The starting design was a 122-residue nanobody modelled against a largely helical face of the bacterial mRNA interferase YafQ, which it touched with all three CDRs and part of its framework. Every structure here was computed rather than measured, as was every gain, loss or tie in binding.

Target sequence: MYTLRMQGKFKRDLKLCAKRGYDMSLMWYAAGMLYETGILPPMYLTHRLKGKFSGYYECHITPDWLLIWYISGNEIVFVSTGTHSDLLDR

Starting nanobody: QWQLVESGGGLVQAGGSLRLSCTASGFTSGYTMEGWYRQTAGNEREWVAFINSRGITVYADSVKGRFTISRDNAKNTVYLQMNSLKPEDTAVYYCATTVFEDLARLTIRTYWGQGTPVTVSS

Predicted structure:
């Protein structure tokens, strides 16, 4: 299993998702599978990002709800989460 | 206060089948996932299969197509059906339950069973 970490931006993004009334259990199902296995089932459509985000992974918690992380050794570091608009605004 | 009781291990011939069970007792609601690790002598525990409370599953590549994880929520029991067993599946199998204790902090705790030995002979 992995050690999970959250960047400060991710913590703020989580609070925003919760305020919007998102079903936060969906995030924790994905986080739990990453914690135990480092991978997600195909339904999450996990892929690597390119360009300046090379080395980062992105998946879809729901079609409009993205999760971004990277792996460093035995750590999974959650970077950001939210809609495409939320993440593009960065 | 999670207690996990494993059963179903034993000796089986290659090509045979076993069904492992893991019954949980303890306090829970909210976000959990349950599954199986295994460990061979001299190696770290490796994950085998997991199922979350919504029934979503994931399998290690080495067991895909041969092993099936399932849950009976009424009995708080998770099963691992192991088919087409191979000598390399010989290991101690550990049930694990992961509980999210603080969603805002991503605080996670894993509880372990005692382990159940599985030996697959050629």
């Amino acid at each position: 299993m992995y050690t999970l970490r959250m960047q400060g931006k991710f913590k703020r993004d989580l609070k925003l998702c919760a305020k919007r009334g998102y079903d936060m259990s969906l995030m924790w199902y994905a986080a739990g599978m990453l914690y135990e296995t480092g991978i997600l089932p195909p339904m999450y459509l996990t892929h690597r990002l390119k360009g300046k985000f090379s080395g980062y992974y992105e998946c879809h918690i729901t079609p409009d709800w993205l999760l971004i992380w990277y792996i460093s050794g035995n750590e999974i570091v959650f970077v950001s989460t939210g809609t495409h608009s939320d993440l593009l605004d960065r | 206060q999670w207690q996990l009781v494993e059963s179903g291990g034993g000796l089986v011939q290659a090509g045979g089948s076993l069904r492992l069970s893991c019954t949980a007792s303890g306090f829970t609601s909210g976000y959990t996932m349950e599954g199986w690790y295994r460990q061979t002598a001299g190696n770290e525990r490796e994950w085998v299969a997991f199922i979350n409370s919504r029934g979503i599953t994931v399998y290690a590549d080495s067991v895909k197509g041969r092993f099936t994880i399932s849950r009976d929520n009424a009995k708080n029991t998770v099963y691992l059906q192991m088919n087409s067993l191979k000598p390399e599946d010989t290991a101690v199998y550990y049930c694990a339950t992961t509980v999210f204790e603080d969603l805002a902090r991503l605080t996670i705790r894993t509880y372990w069973g005692q382990g159940t030995p599985v030996t697959v002979s050629s």

Numbering runs sequentially along each chain, with no antibody scheme. CDR2 lay over target Tyr29, Met33, Pro41 and Met43, while CDR3 covered a hydrophobic patch including target Leu4, Trp28 and Phe78. Between them, binder Tyr37 and Thr98 hydrogen-bonded to target Glu36, and CDR1 rested along the helix from target Ser25 to Glu36.

## Round 1: positions 98 and 110

The binding outlook for p.Thr98Lys/p.Thr110Val was computed as strongly negative. Binder Thr98 had hydrogen-bonded to target Glu36, and binder Thr110 to target Tyr35. Losing both hydroxyls may have mattered, but the variant could not be placed reliably, so its contacts were unknown. The start remained the parent sequence, meaning the best design so far.

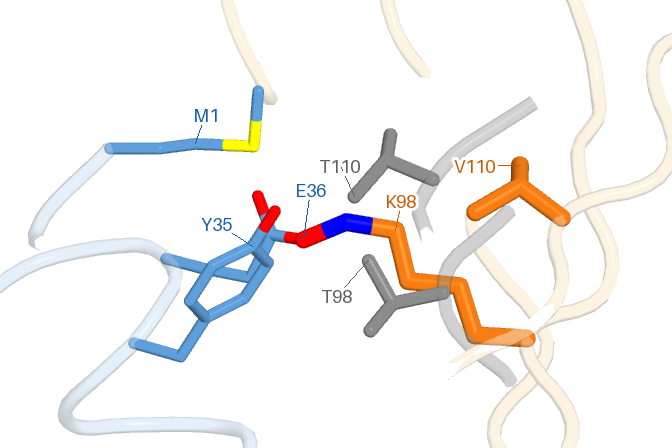
The p.Thr98Lys/p.Thr110Val sites, with old side chains gray, new ones orange, and target Met1, Tyr35 and Glu36 blue. Dashes in these pictures mark polar contacts in a single prediction; the description keeps to bonds found in a majority of the models.

## Round 2: positions 104 and 108

The pair p.Ala104Leu/p.Ile108Pro gave a better predicted binder and was carried forward. Binder Ala104 had only grazed target Met6, whereas leucine reached target Leu14. Binder Pro108 kept isoleucine's contacts with target Leu4 and Tyr35. Extra hydrophobic burial or a stiffer CDR3 could have helped, but neither edit could be credited alone.

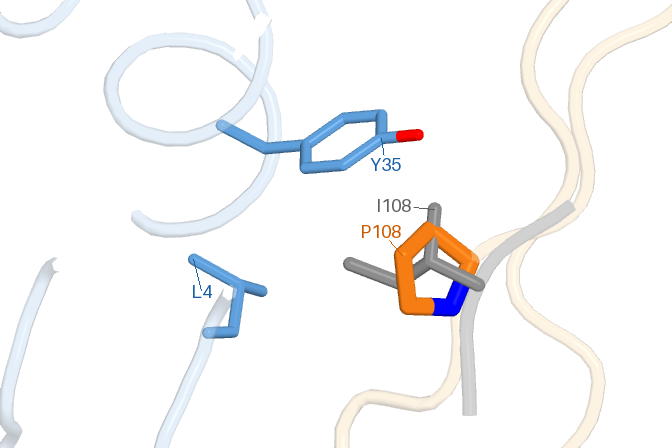
The p.Ile108Pro edit beside target Leu4 and Tyr35.

## Round 3: positions 54 and 58

For p.Arg54Asp/p.Val58Leu, the computed effect on binding was unfavorable, and the parent sequence stayed. Binder Arg54 had leaned on target Tyr29, while the shorter aspartate found no lasting partner. Binder Leu58 kept target Met33 but lost Ile39, and binder Ile56 came away from target Met33 and Pro41, suggesting a general loosening of CDR2.

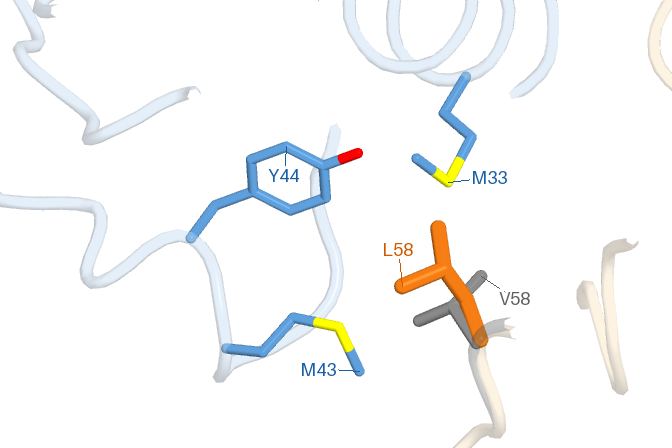
The p.Val58Leu edit near target Met33, Met43 and Tyr44, with the old binder overlaid on the new pose.

## Round 4: position 53

The modelled outlook for p.Ser53Gly was positive, and it joined the parent sequence. Serine had hydrogen-bonded to target Tyr29, which glycine hardly reached. However, binder Arg54 picked up target Leu26, and binder Tyr37 regained a hydrogen bond to the target Glu36 backbone. Removing the side chain may have let the loop settle more comfortably.

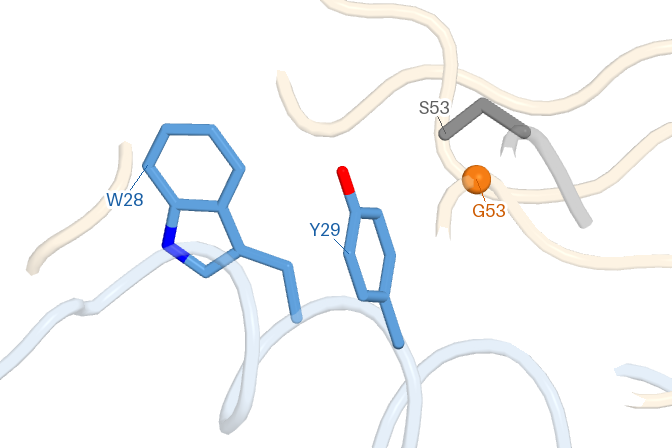
The p.Ser53Gly edit with target Trp28 and Tyr29.

## Round 5: position 98

The edit p.Thr98His gave a much worse predicted binder and was dropped. Threonine had sat against target Tyr35 while bonding to Glu36; the histidine variant had no trustworthy placement. Together with the earlier lysine, this suggested a site with room for a small polar side chain and little more.

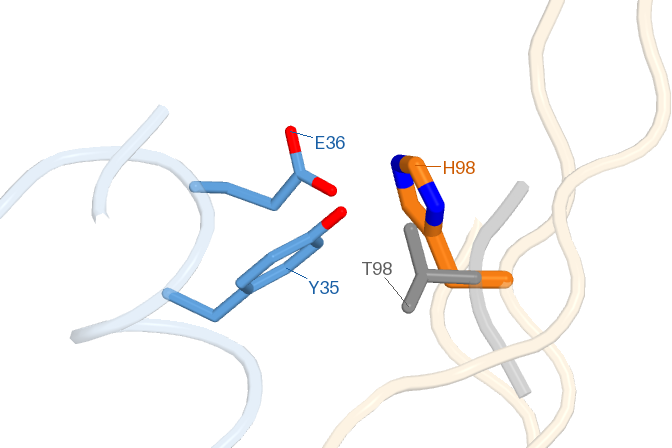
The p.Thr98His edit next to target Tyr35 and Glu36.

## Round 6: positions 53 and 54

The estimated effect of p.Gly53Ser/p.Arg54Asp on binding was unfavorable, so neither edit was kept. Binder Ser53, like glycine, only skimmed target Tyr29. Binder Asp54 still touched that ring but lacked arginine's contact with target Leu26. Shorter reach or reversed charge may have added to the cost of undoing round 4.

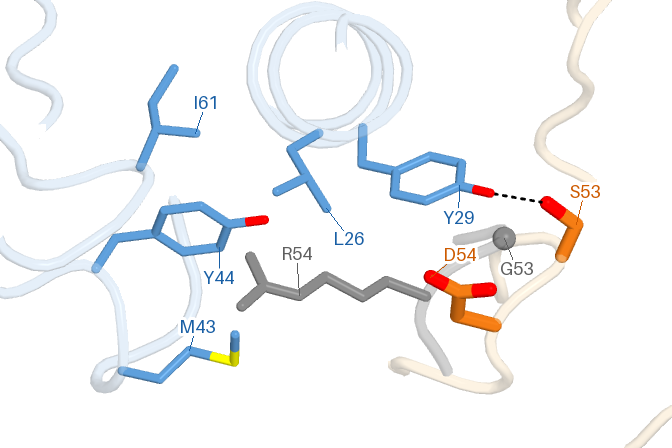
The p.Gly53Ser/p.Arg54Asp edits among target Leu26, Tyr29, Met43, Tyr44 and Ile61.

## Round 7: positions 31 and 56

For p.Tyr31Asn/p.Ile56Ala, the predicted outlook was strongly positive, making this the parent sequence. Binder Tyr31 had by now kept only a glancing contact with target Tyr29, whereas asparagine lay against target Trp28. Binder Ala56 retained target Pro41 and Met43 but gave up Met33 and Tyr44.

Binder Asn52 meanwhile gained hydrogen bonds to target Tyr44 and the Tyr29 backbone, and binder Arg54 reached target Met43. Trimming position 56 plausibly let its neighbors approach, although the edit at 31 could also have contributed.

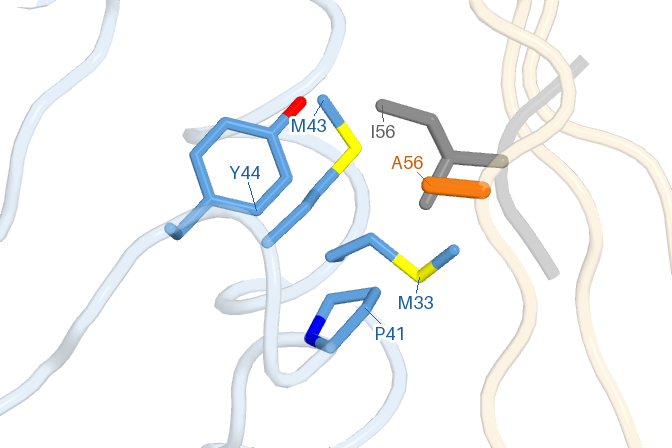
The p.Ile56Ala edit facing target Met33, Pro41, Met43 and Tyr44.

## Round 8: position 52

With p.Asn52Val came a far worse predicted binder, which was set aside. Valine preserved the packing against target Tyr29 and Met33 but could form neither of asparagine's hydrogen bonds. Binder Arg54 also lost target Met43 and a bond to the target Ile61 backbone. Packing alone apparently could not replace this polar network.

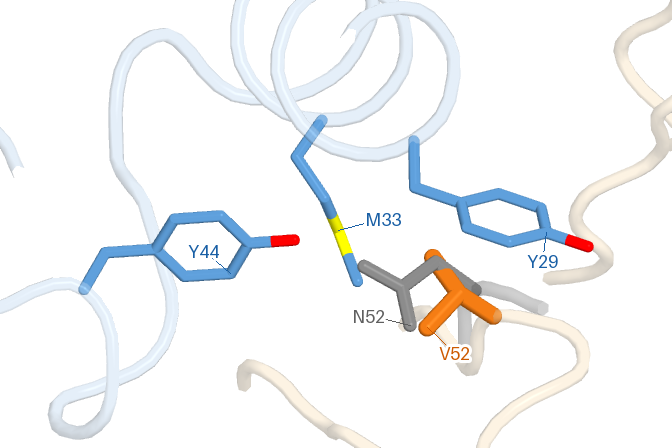
The p.Asn52Val edit with target Tyr29, Met33 and Tyr44.

## Round 9: positions 56 and 108

The computed effect of p.Ala56Ile/p.Pro108Ile was strongly unfavorable, and both reversions were discarded. Binder Ile56 recovered target Met33, but binder Asn52 and Arg54 lost their bonds to the target backbone at Tyr29 and Ile61, respectively. Binder Ile108 touched the same residues as proline. This fitted the idea of crowding at 56, without excluding a cost at 108.

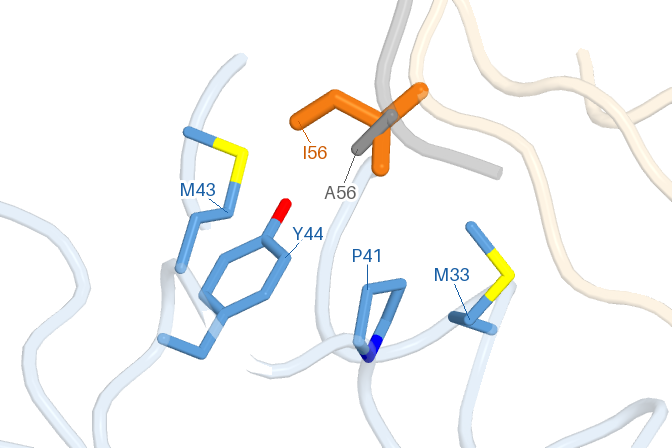
The p.Ala56Ile edit against target Met33, Pro41, Met43 and Tyr44.

## Round 10: positions 29 and 103

The binding outlook for p.Ser29Val/p.Leu103Ile was modelled as roughly neutral, leaving the parent sequence unchanged. Neither residue at binder position 29 engaged the target consistently. Binder Ile103 kept leucine's contact with target Trp28 and added Met24, a conservative swap with no evident benefit in this pair.

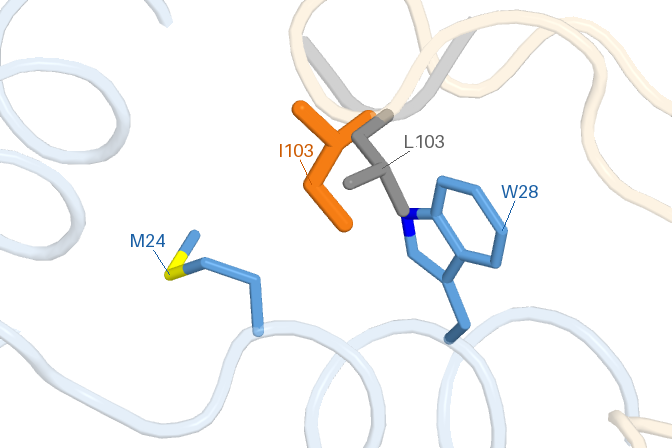
The p.Leu103Ile edit beside target Met24 and Trp28.

## Round 11: positions 52 and 104

The pair p.Asn52Glu/p.Leu104Val produced a better predicted binder, which became the parent sequence. Binder Glu52 lost the bond to the target Tyr29 backbone but, unlike valine in round 8, kept the one to target Tyr44. Binder Arg54 now bonded to that tyrosine too.

Binder Val104 gave up target Leu14 and Lys15 and merely brushed Met6. The polar network therefore looked the likelier source of the gain, though the edits were not separated.

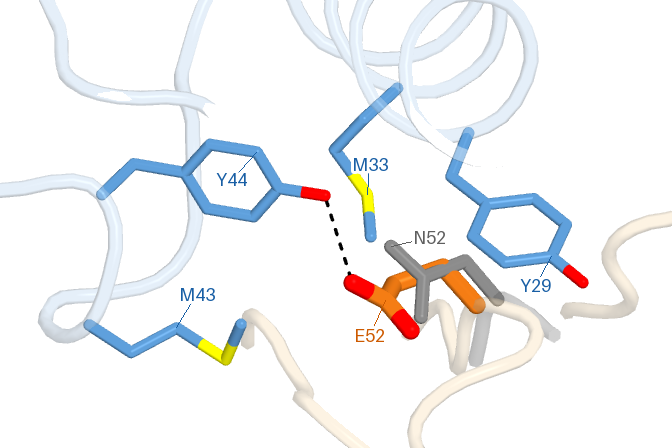
The p.Asn52Glu edit among target Tyr29, Met33, Met43 and Tyr44.

## Round 12: positions 58 and 100

For p.Val58Leu/p.Phe100Asp, the estimated effect on binding was severely unfavorable, and the pair was rejected. Binder Val58 had nestled among target Met33, Thr37, Ile39, Leu40 and Pro41, while binder Phe100 had covered target Leu4, Trp28, Ala31 and Gly32. No dependable pose emerged for the variant. Putting a carboxylate on that nonpolar patch was probably costly, though leucine may have shared the blame.

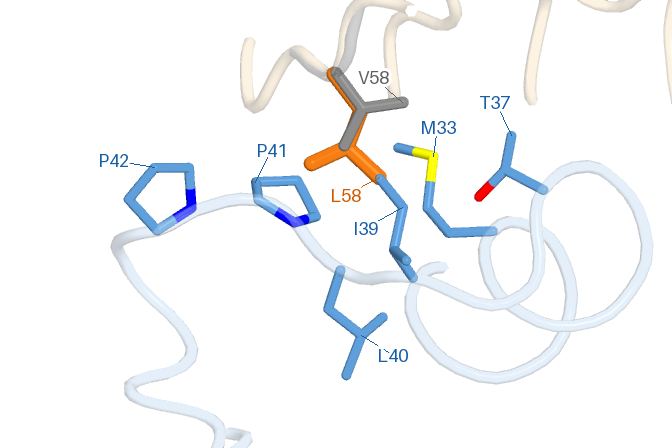
The p.Val58Leu edit near target Met33, Thr37, Ile39, Leu40, Pro41 and Pro42, with the variant overlaid on the earlier design's pose.

## Round 13: positions 33 and 53

The predicted outlook for p.Met33Leu/p.Gly53Ser was strongly negative, so the parent sequence stood. Binder Leu33 met target Gly32 and Met33, as methionine had, and binder Ser53 pressed against target Tyr29. Binder Arg54 lost its bond to the target Ile61 backbone, and binder Phe100 lost target Leu4. Serine had already fared worse than glycine, so leucine's share remained uncertain.

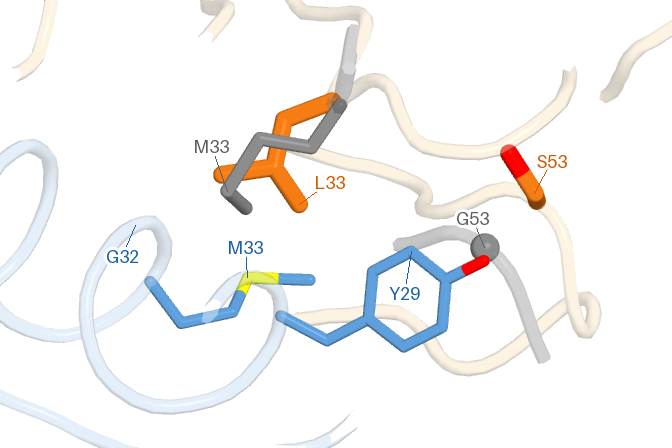
The p.Met33Leu/p.Gly53Ser edits with target Tyr29, Gly32 and Met33.

## Round 14: positions 30 and 106

The pair p.Gly30Ile/p.Leu106Phe brought essentially no change in predicted binding and was not retained. Binder position 30 went from grazing target Tyr29 to having no stable partner. Binder Phe106 kept all of leucine's contacts and added target Leu4, Leu14 and Met27. The contacts did not explain why this broader coverage brought no gain.

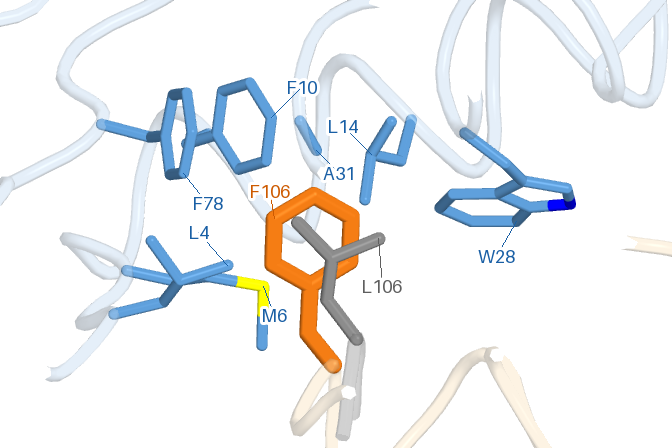
The p.Leu106Phe edit amid target Leu4, Met6, Phe10, Leu14, Trp28, Ala31 and Phe78.

## Round 15: positions 58 and 108

The modelled effect of p.Val58Leu/p.Pro108Ile was unfavorable, and neither edit went forward. Both positions kept their target partners, but binder Leu106 lost target Ala31 and binder Trp112 lost target Met1, while binder Met33 and Tyr37 gained packing on target Glu36. A subtle shift in seating was possible, but the contacts offered no clear cause.

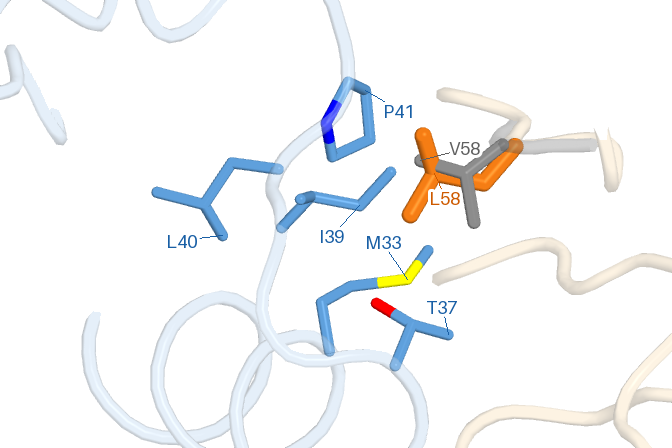
The p.Val58Leu edit against target Met33, Thr37, Ile39, Leu40 and Pro41.

## Round 16: position 53

For p.Gly53Phe, the computed binding outlook was negative, and glycine stayed. Phenylalanine made fuller contact with target Tyr29, yet binder Arg54 again lost its bond to the target Ile61 backbone. As with serine, a side chain here seemed to hinder the loop's preferred fit.

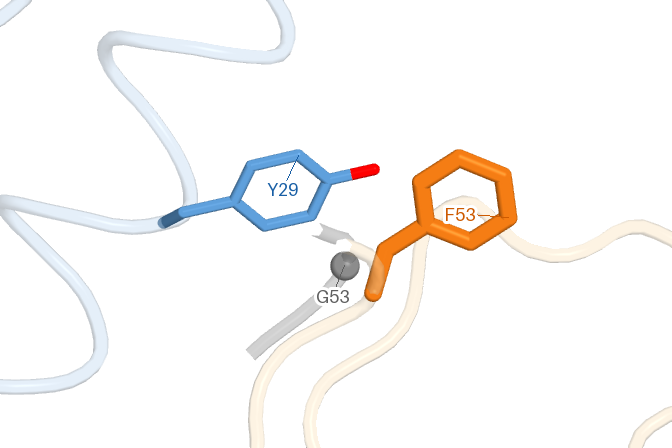
The p.Gly53Phe edit beside target Tyr29.

## The resulting design

The best design overall came from round 11. It had a confidently modelled interface and was predicted to bind far better than the start, from which it differed by p.Tyr31Asn/p.Asn52Glu/p.Ser53Gly/p.Ile56Ala/p.Ala104Val/p.Ile108Pro.

Final nanobody: QWQLVESGGGLVQAGGSLRLSCTASGFTSGNTMEGWYRQTAGNEREWVAFIEGRGATVYADSVKGRFTISRDNAKNTVYLQMNSLKPEDTAVYYCATTVFEDLVRLTPRTYWGQGTPVTVSS

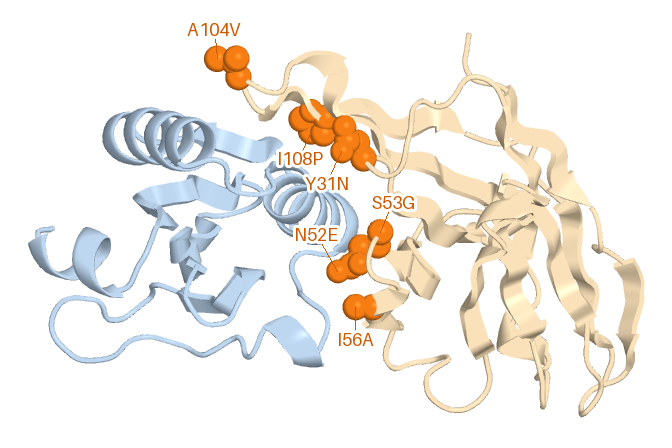
The whole final complex, with the target pale blue, the binder pale orange and side chains that differ from the start as orange spheres.

In CDR2, the predictions favored small residues beside polar ones: glycine at 53 and probably alanine at 56, a hydrogen-bonding residue at 52 facing target Tyr44, and arginine at 54 reaching that tyrosine and the target Ile61 backbone. At the center, they favored keeping binder Thr98, which held target Glu36 together with binder Tyr37 and Thr110. The target's nonpolar surfaces were covered by binder Met33, Trp47, Phe50 and Val58 on one side, and by Phe100, Leu103, Leu106 and Pro108 on the other. Positions 103 and 106 appeared to tolerate other hydrophobic side chains.

Single edits argued against valine at binder position 52, serine or phenylalanine at 53, and histidine at 98. Paired edits cast less certain doubt on aspartate at 54 or 100, leucine at 33 or 58, and isoleucine at 56 or 108. Overall, the predictions favored preserving the hydrogen bonds around target Glu36 and Tyr44 over adding bulk simply to touch more of the target.